# Recognition of a bacterial YbhB/YbcL protein by a minibinder

The target is a bacterial Raf kinase inhibitor-like protein of the YbhB/YbcL family.

Target sequence: MQTIPIEHRHTDVGGKNQSPPLQWTDPPGPTKTFALVCVDPDAPGGDFVHWVVYNLPAETRRLDGGLSREPTLANGSSQGKNDFDQIGYDGPAPPPGKPHHYIFRLYALDTKLNLPAEATREQLEKAMQGHIVGQAELVGVYEHKE

Starting binder sequence: NRNNYMELIFFRPDTVKGVSVDLEYDEEDGEEYYVLRIYYKDGSEQEHDFDAEDYDQALEAAAIVEKAIENQ

Computed backbone of the complex, before any changes:
Amino acid sequence: MQTIPIEHRHTDVGGKNQSPPLQWTDPPGPTKTFALVCVDPDAPGGDFVHWVVYNLPAETRRLDGGLSREPTLANGSSQGKNDFDQIGYDGPAPPPGKPHHYIFRLYALDTKLNLPAEATREQLEKAMQGHIVGQAELVGVYEHKE
Amino acid sequence: NRNNYMELIFFRPDTVKGVSVDLEYDEEDGEEYYVLRIYYKDGSEQEHDFDAEDYDQALEAAAIVEKAIENQ
């Protein structure tokens, strides 16, 4: 598994808190939009949401690193609320002692979602039901050592 | 270049039956590379090439597919 680079770790662990650059190819033919979530399932309270993105246009094939923290991005997509209670991406800041997995999951959807900006992961997942035509996943790892 | 971007690979988790990472040679330059192959229950396949230095990324993608098979 790829260790999350320091640029993409939270400032609390010495990183720069920048979103990672992501890319993809060959989405399913009926794709109208994409959605992306980043979740740490290893957090003490269960799933901890680091990033929510939705309504990425169908032609999107990459996200450059260091995206702004605005509720609406320049391409017209939206960013939701993460479990730091912030909009956009916040990087890993796990307690020390064990590695955590940061799962980036990309959904190809057959519709634009009728969601406001700042939606939660739960609202996004509910809105996506019945519309997912493809899925991609990438796992980063990071362990905070004391 | 590709080192700047992390790659997400689409697949269909509900119909996948198998996955492999195969070592191959490029005919034109003789360089080694890896091919991730995803096998579906309907007999179709999906391939994704990785440069030799990206072997760990290919293995990670394969592990994601294997987990999807386990969760069916």

All structures and binding effects here are model predictions, and experiments might show otherwise.

## R12K

Against the starting design, the first baseline, R12K likely ties on binding. Neither arginine nor lysine at this binder loop position keeps a steady contact with the target, and the charge is conserved. Arg12 stays.

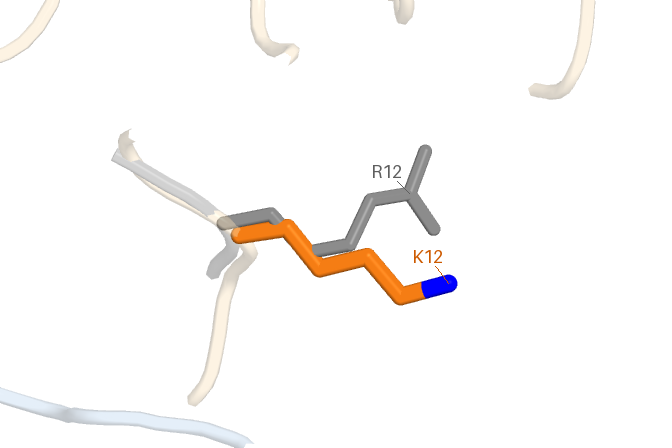
R12K, with no target residue near enough to draw; close-ups show old side chains in gray, new ones in orange and target residues in blue. Dashes in these pictures mark polar contacts in a single prediction; some don't hold up in repeat predictions, and the text doesn't count them.

## L8Q

L8Q is a probable impairment. Leu8, in the binder's first strand, lies against target Leu22, Trp24, Leu106, Ala136, Glu137 and Leu138. Glutamine adds a backbone hydrogen bond to target Thr25 but loses Leu22, Leu106 and Ala136, and binder Met6 loses contacts too. A polar amide appears ill suited to this hydrophobic pocket, and Leu8 is retained.

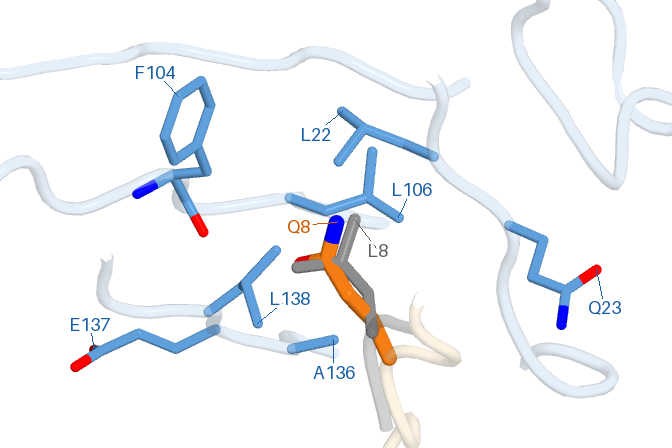
L8Q among target Leu22, Leu106, Ala136 and Leu138.

## L8W

Relative to the baseline, L8W is predicted to weaken the association greatly. The mutant cannot be placed reliably on the target, so its contacts are unknown. The rigid indole may be too large for the pocket that holds leucine, and the change is dropped.

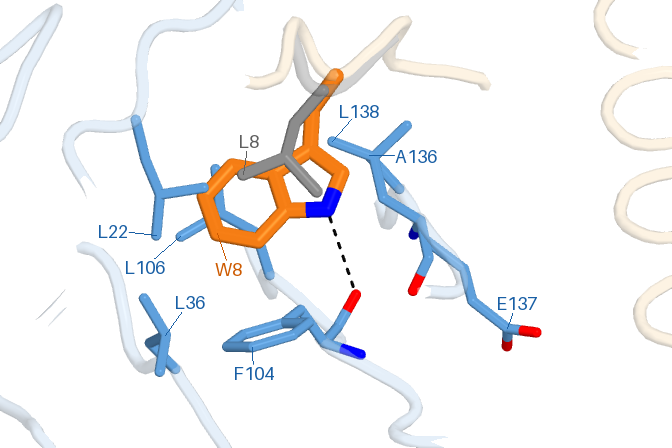
L8W near target Leu22, Leu36, Phe104 and Leu106.

## Y5R and L8I

With Y5R and L8I, the binder is expected to hold the target far less firmly. In the baseline, the loop residue Tyr5 rests against target Pro21, Leu22, Gln23 and Arg62 and hydrogen-bonds to Asp64. The mutant has no dependable bound structure. Arginine could repel target Arg62, or isoleucine could fit the pocket poorly, but the effects cannot be separated. Neither change is kept.

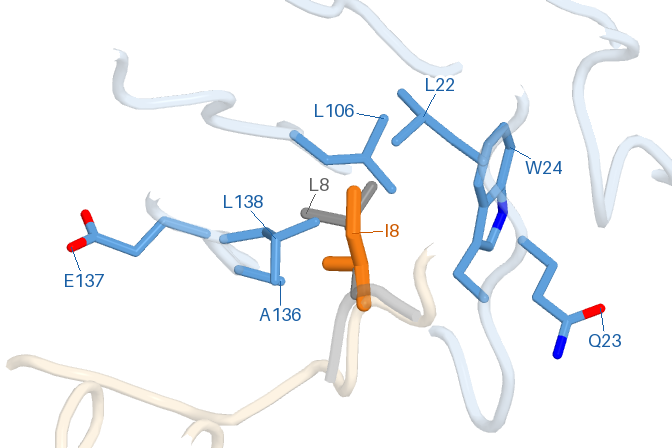
L8I beside target Leu22, Trp24, Leu106 and Leu138.

## E60W

Against the baseline, E60W likely loses on binding. Glu60, in the binder's helix, touches target Met1. Tryptophan keeps that contact and also reaches target His101 and Val139. The broader contact does not explain the loss, and Glu60 remains.

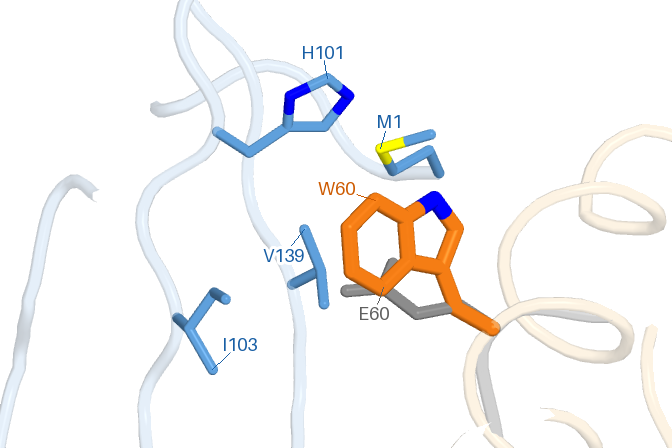
E60W near target Met1, His101 and Val139, with the old binder laid onto the new pose.

## E7F

E7F probably makes no difference to binding. Both side chains at this first-strand position lie against target Gln23. Neighboring side chains in a strand point opposite ways, so position 7 presumably faces away from the pocket, leaving an aromatic ring little to gain. The baseline stands.

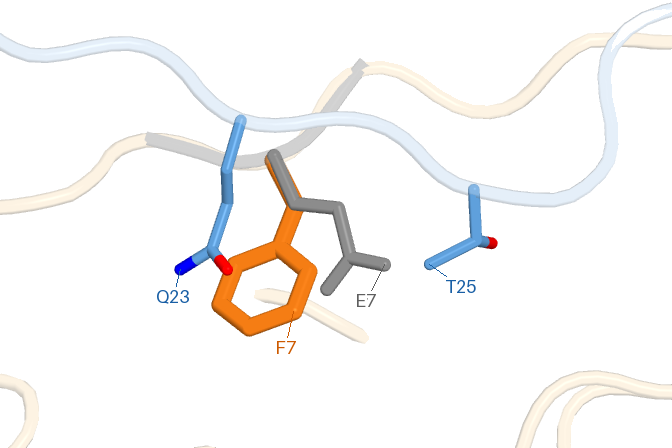
E7F beside target Gln23 and Thr25.

## M6F and L8I

Together, M6F and L8I are predicted to weaken the association. Baseline Met6, in the first strand, contacts target Gln2, Pro5, Pro20, Leu22 and Leu138, while its backbone pairs with Pro21 and Gln23. The mutant's placement is too uncertain to compare. L8I is common to both unfavorable pairs, which makes it suspect without isolating it. Both changes are discarded.

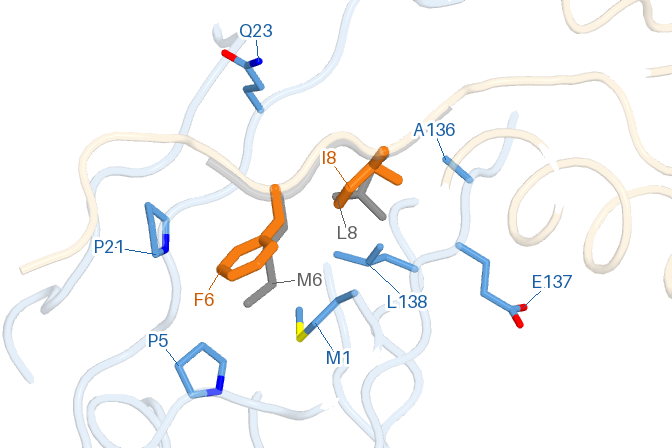
M6F and L8I near target Pro5, Pro21, Gln23 and Leu138.

## M6Y

With M6Y, the modelled binder holds the target more firmly. Tyrosine preserves the backbone bonds and the contacts with target Pro20 and Leu138, and trades Gln2, Pro5 and Leu22 for Met1 and Pro21. Aromatic rings often pack well against proline, which may account for the gain. This mutant becomes the baseline.

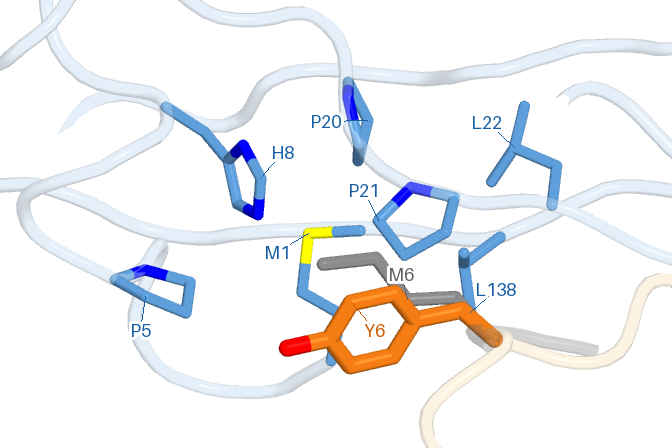
M6Y beside target Met1, Pro20, Pro21 and Leu138.

## N4G and L8M

Against the new baseline, N4G with L8M likely wins on binding. Binder loop position 4 only grazes target Pro21, before and after. Met8 gives up target Trp24 but reaches Leu36 and Phe104, keeping the other pocket contacts, while binder Tyr6 loses Met1. A flexible, unbranched hydrophobic chain plausibly fills the pocket better, although glycine may also contribute. Both changes are carried forward.

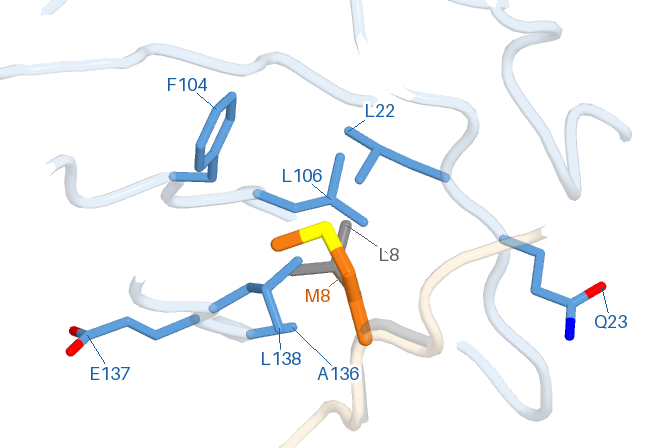
L8M among target Leu22, Phe104, Leu106 and Leu138.

## I9V

For binding, I9V is a probable wash. Just past the binder's first strand, either residue only brushes target Gln135, Ala136 and Glu137. Valine keeps the branch at the β-carbon, and the missing methyl group seems dispensable. Ile9 stays.

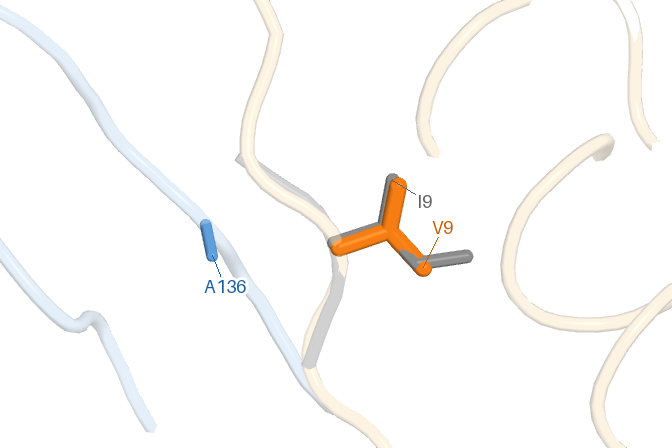
I9V beside target Ala136.

## F10L

Relative to the baseline, F10L strengthens the predicted association. At this binder loop position, leucine retains target Trp24, Pro27, Leu106, Gln135 and Ala136 but gives up Pro28, Phe34, Ala108 and Gly134. Binder Leu10 and Met8 both gain backbone hydrogen bonds to target Thr25, Ile9 now rests against that residue, and Met8 reaches Arg105. The smaller side chain may let the backbone settle closer to the target. Leu10 joins the baseline.

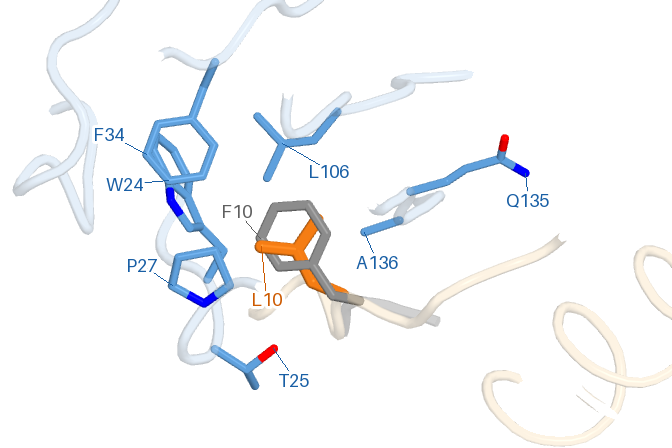
F10L among target Trp24, Thr25, Pro27, Phe34 and Leu106.

## H48D

With H48D, the binder is expected to hold the target less firmly. His48, in the binder's fourth strand, leans on target Thr25, which the shorter aspartate scarcely reaches. Contacts also shift along binder residues 11 to 13. The ring may help support this edge of the interface, and His48 is retained.

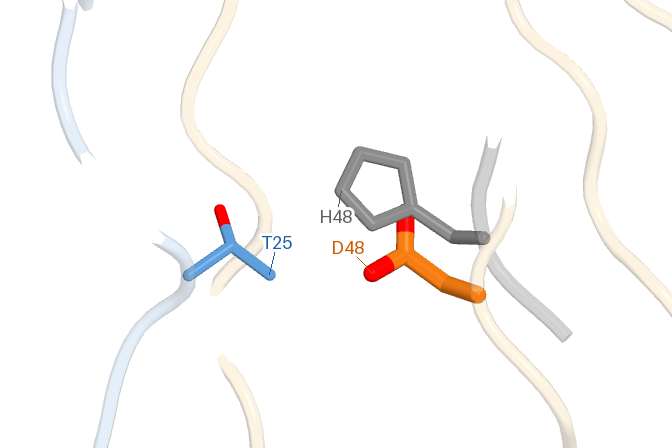
H48D beside target Thr25.

## E7K and I9V

Against the baseline, E7K with I9V likely ties on binding. Lys7 makes only glancing contact with target Gln23 and Thr25, while Val9 meets Thr25 as isoleucine does. A few peripheral contacts disappear, including the bond from binder Asn3 to target Gln23. Even a charge reversal at position 7 seems tolerated in this pair, but neither change is adopted.

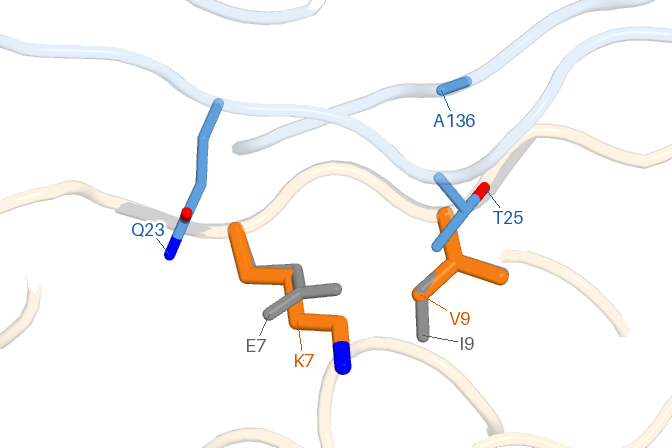
E7K and I9V near target Gln23, Thr25 and Ala136.

## Y6R

Y6R probably impairs binding. Baseline Tyr6 contacts target Gln2, Pro20, Pro21 and Leu138, but arginine keeps only Leu138 and loses both backbone hydrogen bonds. Neighboring binder Tyr5 also parts from target Leu22 and Gln23. A charged side chain appears unable to anchor the strand on this largely nonpolar patch, so Tyr6 stays.

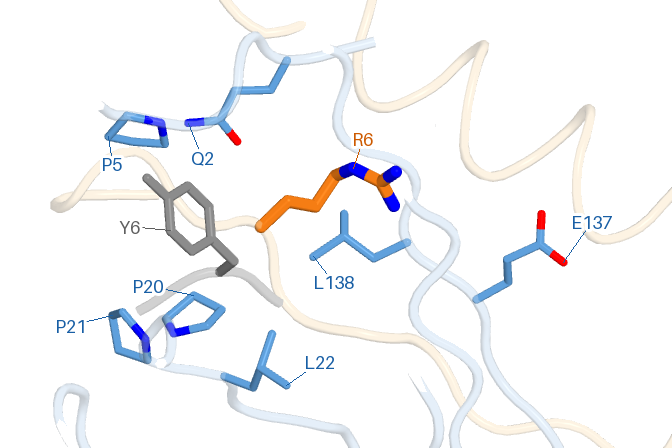
Y6R near target Pro20, Pro21 and Leu138.

## I9L

Relative to the baseline, I9L sharply weakens the predicted association. Ile9 rests against target Thr25, whereas leucine only skims Thr25, Gln135 and Ala136, and binder Phe11 and Arg12 lose packing against target Gln135 and Pro28. Since valine is tolerated, β-branching may be what matters, perhaps by keeping the backbone extended between Met8 and Leu10. The change is rejected.

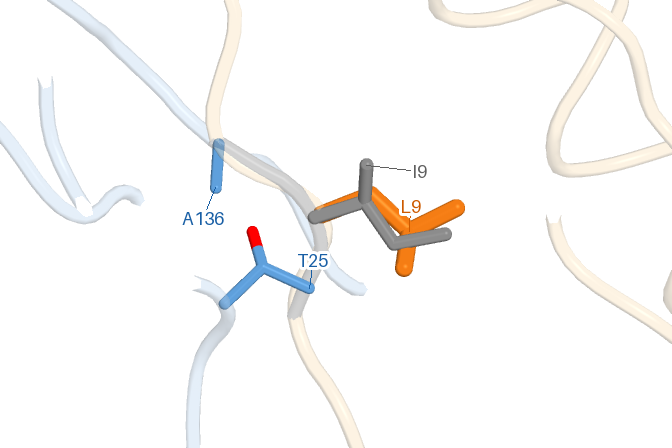
I9L beside target Thr25 and Ala136.

## E7K and D29E

With E7K and D29E, the modelled binder holds the target less firmly. Lys7 touches target Gln23 as glutamate does, and binder loop position 29 has no lasting target contact in either form. Binder residues 11 to 13 shift their contacts, but the edited sites offer no clear explanation. The earlier tie involving E7K hints at D29E, which is not tested alone. The baseline is unchanged.

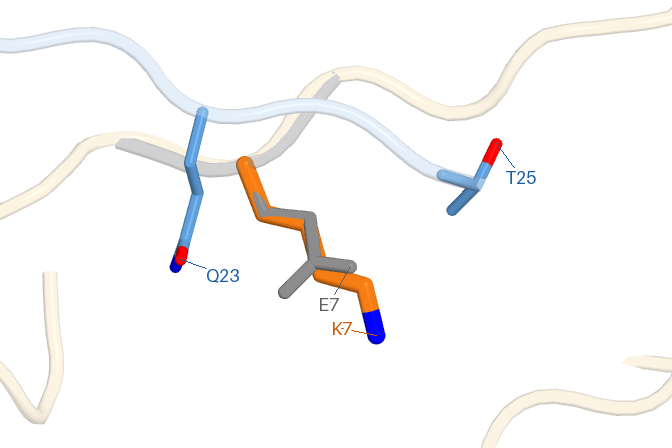
E7K beside target Gln23 and Thr25.

## R12F

Against the baseline, R12F likely loses on binding. Binder Arg12 now touches target Pro28, and phenylalanine keeps this contact while adding Val133. The contacts do not account for the loss, though the earlier tie with lysine would fit a preference for a flexible, charged residue in this loop. Arg12 remains.

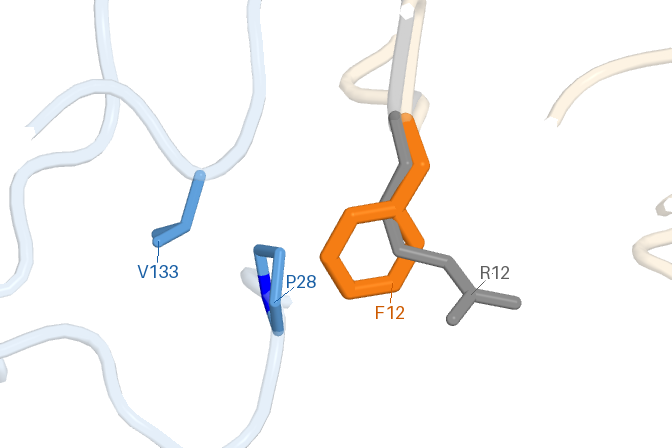
R12F near target Pro28 and Val133.

## F11Q

F11Q is a probable impairment, and a large one. In the binder loop, Phe11 both packs against target Gln135 and forms a backbone hydrogen bond with it. Glutamine keeps the bond but loses the packing. The ring may shield that bond or steady the loop, and Phe11 is kept.

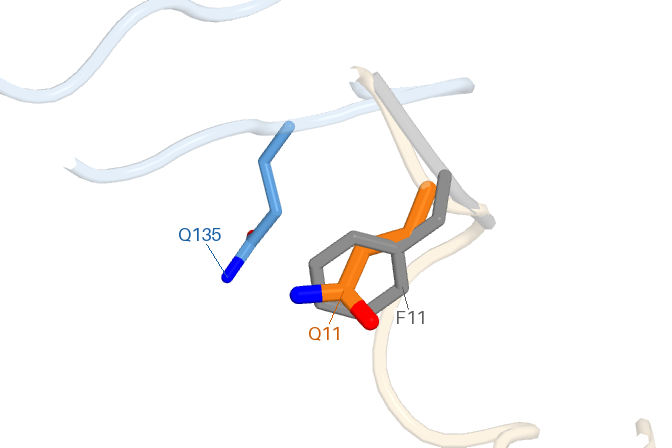
F11Q beside target Gln135.

## The final design

The best design overall carries N4G, M6Y, L8M and F10L. It is predicted to bind far better than the starting design, with a confidently modelled interface.

Final binder sequence: NRNGYYEMILFRPDTVKGVSVDLEYDEEDGEEYYVLRIYYKDGSEQEHDFDAEDYDQALEAAAIVEKAIENQ

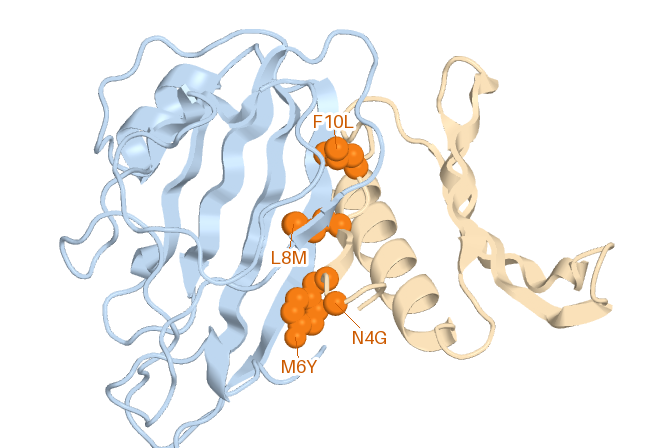
The final complex, with the target in pale blue, the binder in pale orange and side chains that differ from the start as orange spheres.

## What the target wants from a binder

The predictions favor an extended binder segment whose backbone hydrogen-bonds to target Pro21, Gln23 and Thr25 and, farther along, to Gln135. Binder positions 6, 8 and 10 supply its main anchors. Position 6 favors tyrosine against target Pro20 and Pro21. Position 8 suits a flexible hydrophobic residue in the pocket around target Leu22, Phe104, Leu106 and Leu138, with methionine, introduced alongside Gly4, in the best design. Position 10 favors leucine over phenylalanine beside target Trp24 and Pro27.

Around these anchors, the models favor a β-branched residue at binder position 9, phenylalanine at 11 and histidine at 48. Binder Tyr5, which bonds to target Asp64, is present in every improved design, while position 7 appears tolerant.

The predictions disfavor arginine at binder position 6, glutamine or tryptophan at 8, leucine at 9, glutamine at 11 and aspartate at 48. Isoleucine at 8 is suspect, though tested only in pairs. Aromatic residues at 12 and 60 touch more of the target yet lower predicted binding, so added contact alone is a poor guide.